User: The target is a bacterial DUF2703 domain-containing protein.

Target sequence: MTLLVIRHASPSAPRPQLPAQLSGHRVLCSDCASLSEVRQCLCQPQARSADWVLLDVGTADEAQWQAEGGALQAALERLPAQYIELQARSEPGLDARLRLQHGPAAVVVDQRSQQAGYPLSLAIVGRRLAQEG

Starting nanobody, numbered sequentially: EVQLLESGGGEVQPGGSLRLSCAASGFTFVVLLQSWYRQAPGKQREWVSHIDSDGNIKYAESVKGRFTISRDNAKNTLYLQMSSLRAEDTAVYYCARGDRYEGNLLYVWGQGTLVTVKP

Expert: All structures and binding outcomes here are computed, not measured.

User: In the binder's CDR3, G103 makes a backbone hydrogen bond with target Q111, and V108 grazes target A105, A106 and R128. Would dropping G103->W/V108->K mean missing a better binder?

Expert: No, drop it; predicted binding declines. No reliable pose emerges to implicate either substitution. The start remains the reference, our best design so far.

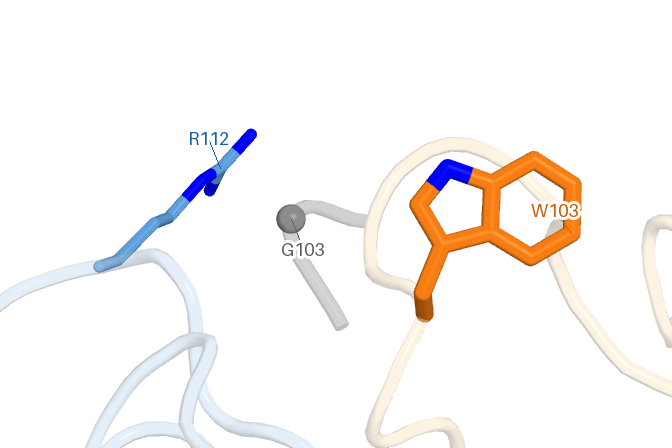
G103->W overlaid on the reference pose near target R112, with the old side chain gray, the new one orange and target residues blue. Throughout, dashed lines are the polar contacts of just the one model drawn; the text counts only contacts that most of the models share.

User: Binder Y107 pairs backbones with target V107 and rests against target V107 and V109. Would G103->Y/Y107->K bind more weakly or more strongly?

Expert: More weakly, the predictions suggest. The pose is uncertain, but lysine may be a poor partner for those valines.

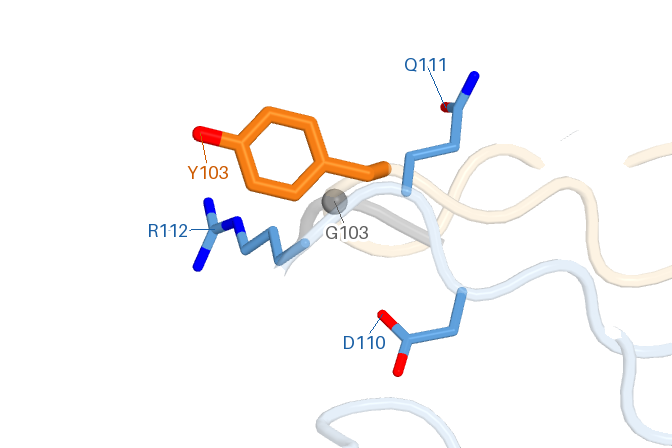
G103->Y overlaid on the reference pose beside target D110, Q111 and R112.

User: Classify G103->P alone, at that backbone link to target Q111: enhancing, neutral or detrimental?

Expert: Detrimental to predicted affinity in this reference. Without a dependable pose, contacts cannot explain why.

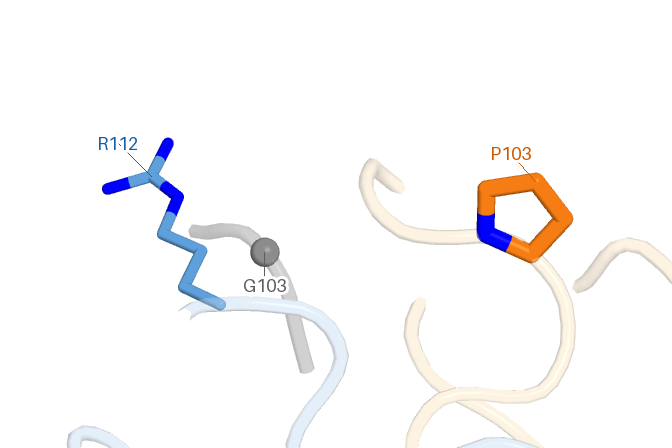
G103->P overlaid on the reference pose near target R112.

User: Binder L106 lies against target I124. Is binding impaired by L106->F?

Expert: Yes, predicted binding is impaired. The candidate's placement is unresolved; perhaps the ring is too bulky here.

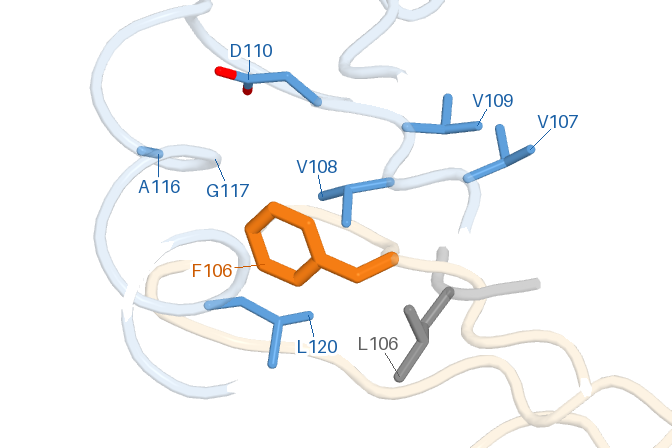
L106->F with target V107 to D110, A116, G117 and L120.

User: Binder N104 touches target V108 and L120, while binder L105 pairs backbones with target V109 and touches Q111. Would skipping N104->L/L105->I mean missing a better binder?

Expert: Yes, keep it; it is predicted to bind far better and becomes the reference. Binder L104 meets target D110, A116, G117 and L120, and I105 preserves its predecessor's contacts. In the framework, Q39 gains a hydrogen bond to the target Q101 backbone, and W109 reaches target A106. Leucine plausibly suits the largely nonpolar patch between strand and helix better than an amide, though the two substitutions are not separated.

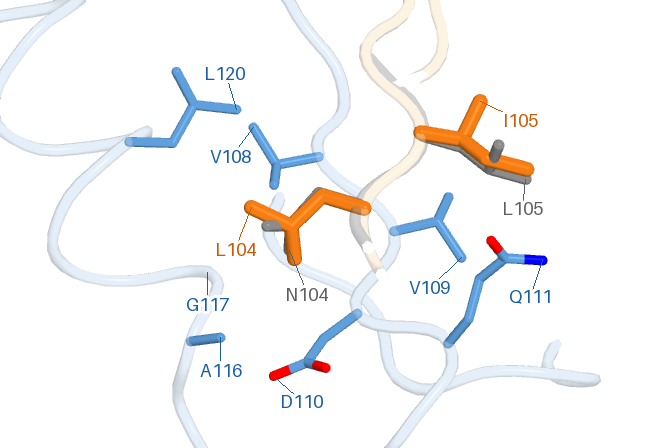
N104->L/L105->I with target V108 to Q111, A116, G117 and L120.

User: Binder Y107 covers target V107 and V109, and binder V108 skims target A105 and A106. Would Y107->M/V108->D bind more weakly or more strongly?

Expert: Far more weakly, by prediction, with no trustworthy pose. Losing the ring or putting charge beside nonpolar residues could each contribute.

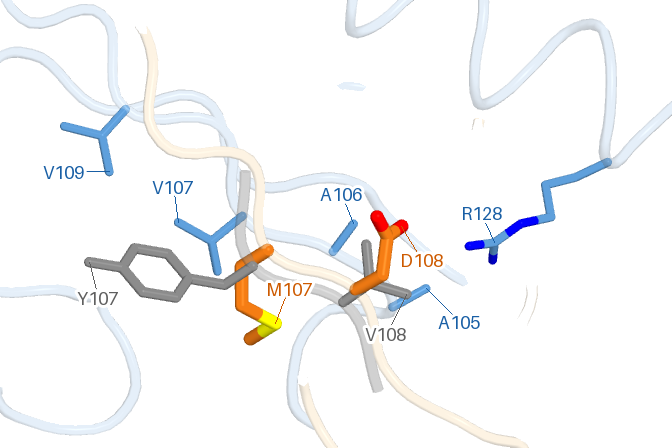
Y107->M/V108->D overlaid on the reference pose with target A105, A106, V107, V109 and R128.

User: F29, in the binder's CDR1, contacts target L120. Is F29->H enhancing, neutral or detrimental?

Expert: Detrimental to computed affinity. H29 has no lasting target contact, and binder W109 loses target A106, although binder Q3 gains a hydrogen bond to target Q131. The more polar histidine probably covers the leucine less well.

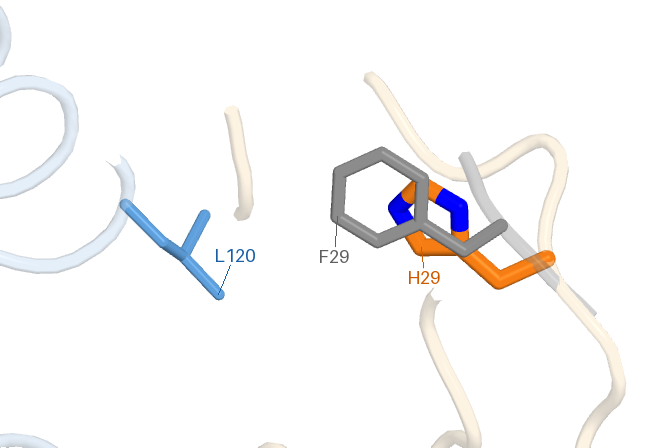
F29->H beside target L120.

User: Binder E102 has no consistent target contact, while G103 bonds to the target Q111 backbone. Does E102->W/G103->P impair binding?

Expert: Not at all; predicted binding is enhanced, and this becomes the reference. Both new residues lie against target R112, and the Q111 bond survives. Binder Q3 gains a hydrogen bond to target Q131, and binder W109 pairs backbones with target A105. Tryptophan may offer arginine an aromatic face while proline stiffens the loop. Since proline alone hurts the starting design, its value apparently depends on its neighbors.

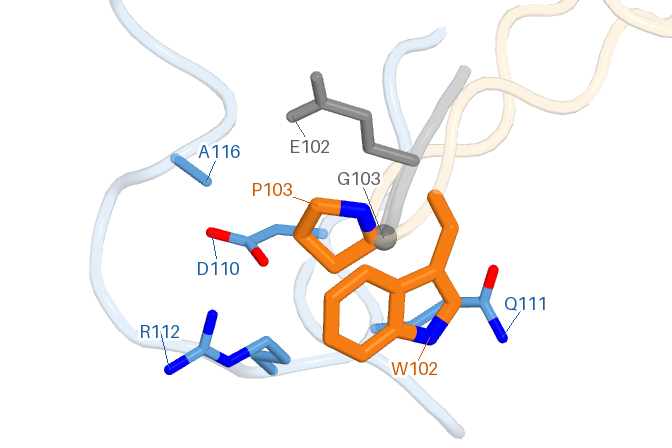
E102->W/G103->P with target D110, Q111, R112 and A116.

User: Binder P103 now bonds to target Q111 and touches R112. I'm tempted to drop P103->D. Would I miss a better binder?

Expert: No, predicted binding is about the same, so the reference keeps proline. D103 still touches target R112 and adds a salt bridge to it, but loses the Q111 bond. Binder F29 and W102 lose their packing, and W109 its bond to target A105. The gain and losses seem to cancel.

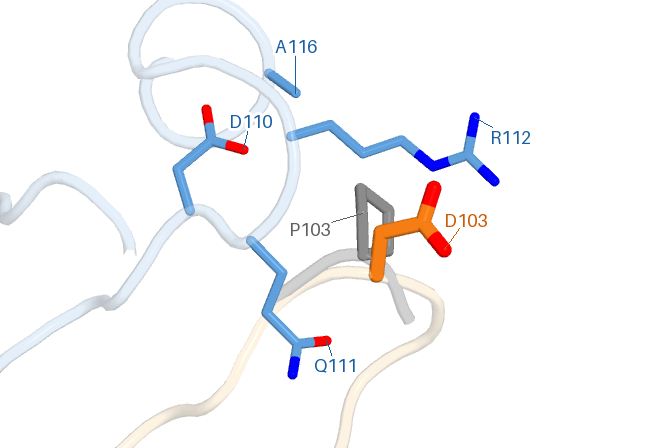
P103->D with target D110, Q111, R112 and A116.

User: Binder Y107 still covers target V107 and V109, with binder V108 brushing target A105, A106 and R128. Would Y107->L/V108->Y weaken or strengthen binding?

Expert: It is expected to weaken it greatly. No clear pose results; leucine may not replace the ring's broad surface, or the new tyrosine may crowd the interface.

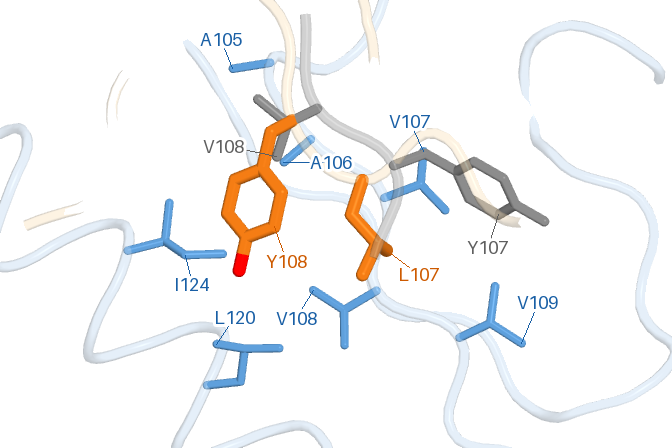
Y107->L/V108->Y overlaid on the reference pose with target A105 to V109, L120 and I124.

User: Binder P103 meets target Q111 and R112, and binder L104 nestles among target V108, D110, A116, G117 and L120. How would you classify P103->Y/L104->N?

Expert: Strongly detrimental to predicted affinity. Y103 keeps proline's contacts, but N104 reaches only target V108 and L120. The pose shifts: binder F29 leaves target L120, and binder Q39 and R45 lose hydrogen bonds to the target backbone at Q101 and P104. Losing leucine is a plausible cause, though tyrosine may contribute.

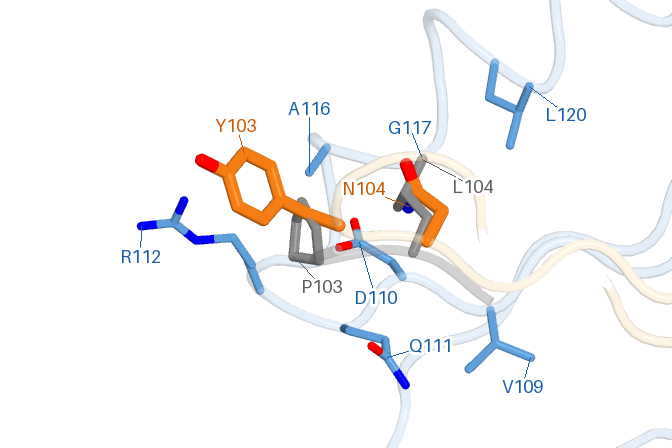
P103->Y/L104->N with target V109 to R112, A116, G117 and L120.

User: Binder W102 leans on target R112, while binder V108 only grazes target A105, A106 and R128. Is binding impaired by W102->Y/V108->F?

Expert: Yes, severely, according to the prediction, and the pose is unreliable. Every candidate replacing binder V108 fares worse, which hints at limited room, but each carries another substitution too.

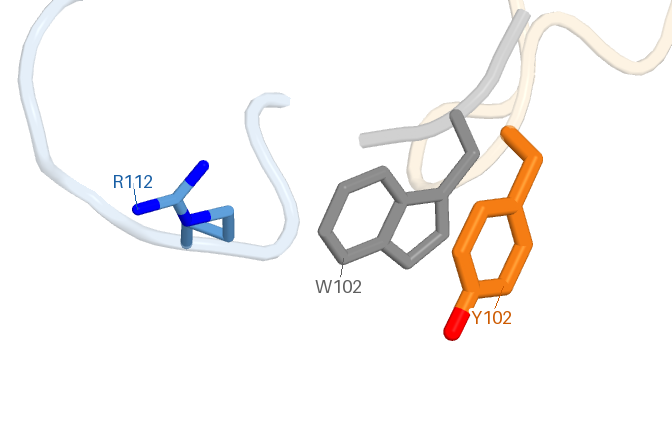
W102->Y overlaid on the reference pose near target R112.

User: Binder P103 contacts target Q111 and R112, and binder L106 contacts target I124. Would discarding P103->G/L106->V cost me a better binder?

Expert: No, discard it; predicted binding falls sharply. G103 keeps the Q111 bond, but neither it nor W102 packs against target R112. Binder V106 touches target V108 and L120 instead of I124, binder F29 leaves L120, and binder R45 loses its bond to target P104. A looser loop, a shorter side chain or both could be responsible.

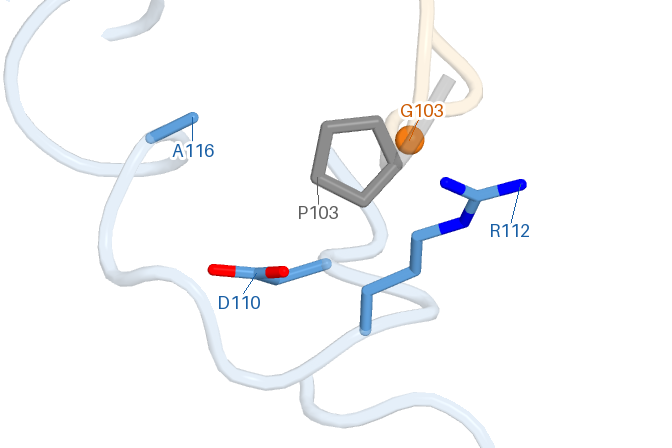
P103->G with target D110, R112 and A116.

User: Binder L104 occupies the patch formed by target V108, D110, A116, G117 and L120. Would L104->H bind more weakly or more strongly?

Expert: Far more weakly, as modelled. There is no dependable pose, but this lone substitution suggests the patch prefers an aliphatic side chain to a polar ring.

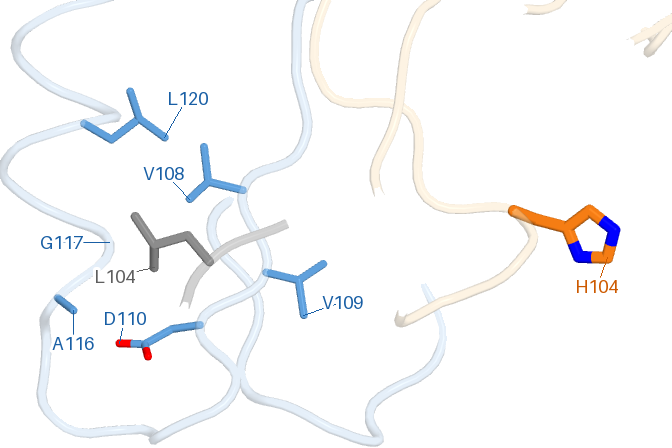
L104->H overlaid on the reference pose with target V108 to D110, A116, G117 and L120.

User: D99, in the binder's CDR3, makes no persistent target contact. Is D99->E enhancing, neutral or detrimental?

Expert: Enhancing, by prediction, so it becomes the reference. E99 has no persistent contact either. Binder V108 now settles against target A106, while binder L106 loses target I124. The effect may be indirect; the contacts do not clearly explain it.

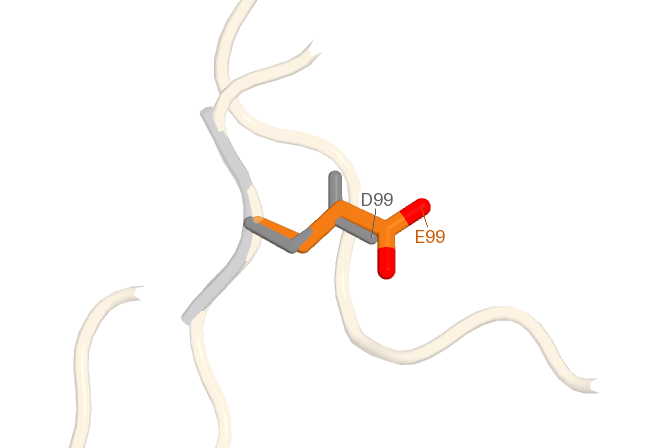
D99->E, with no target residue close enough to draw.

User: Which candidate ranks best overall?

Expert: The one carrying D99->E/E102->W/G103->P/N104->L/L105->I. It has a confidently modelled interface and is predicted to bind far better than the start.

Its sequence: EVQLLESGGGEVQPGGSLRLSCAASGFTFVVLLQSWYRQAPGKQREWVSHIDSDGNIKYAESVKGRFTISRDNAKNTLYLQMSSLRAEDTAVYYCARGERYWPLILYVWGQGTLVTVKP

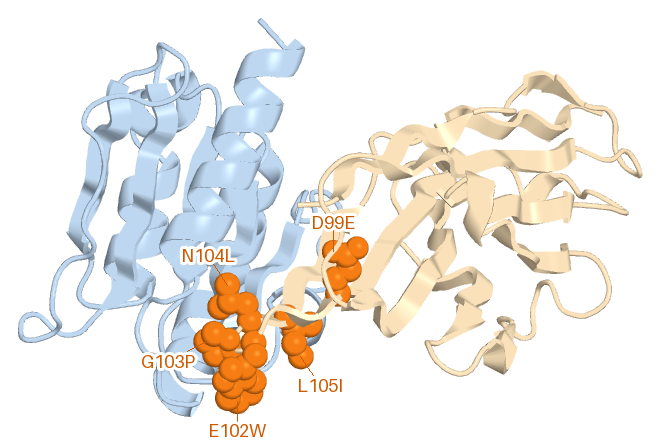
The final complex, with the target pale blue, the binder pale orange and side chains that differ from the start as orange spheres.

User: What does this target want from a binder?

Expert: The predictions favor a CDR3 running along the target's strand, with binder 103, 105, 107 and framework 109 pairing backbones with target Q111, V109, V107 and A105. They favor leucine at binder 104, alongside I105, for the patch between strand and helix; tyrosine at 107 over the target's valines; and phenylalanine at 29 against target L120. Binder W102 and P103 together suit target R112, although aspartate at 103 does about as well. Glutamate is preferred to aspartate at binder 99.

They disfavor histidine at binder 29 or 104, phenylalanine at 106, and proline at 103 in the otherwise unchanged starting loop. Asparagine at binder 104 and replacements of binder Y107 or V108 also look best avoided, though that evidence comes only from paired substitutions.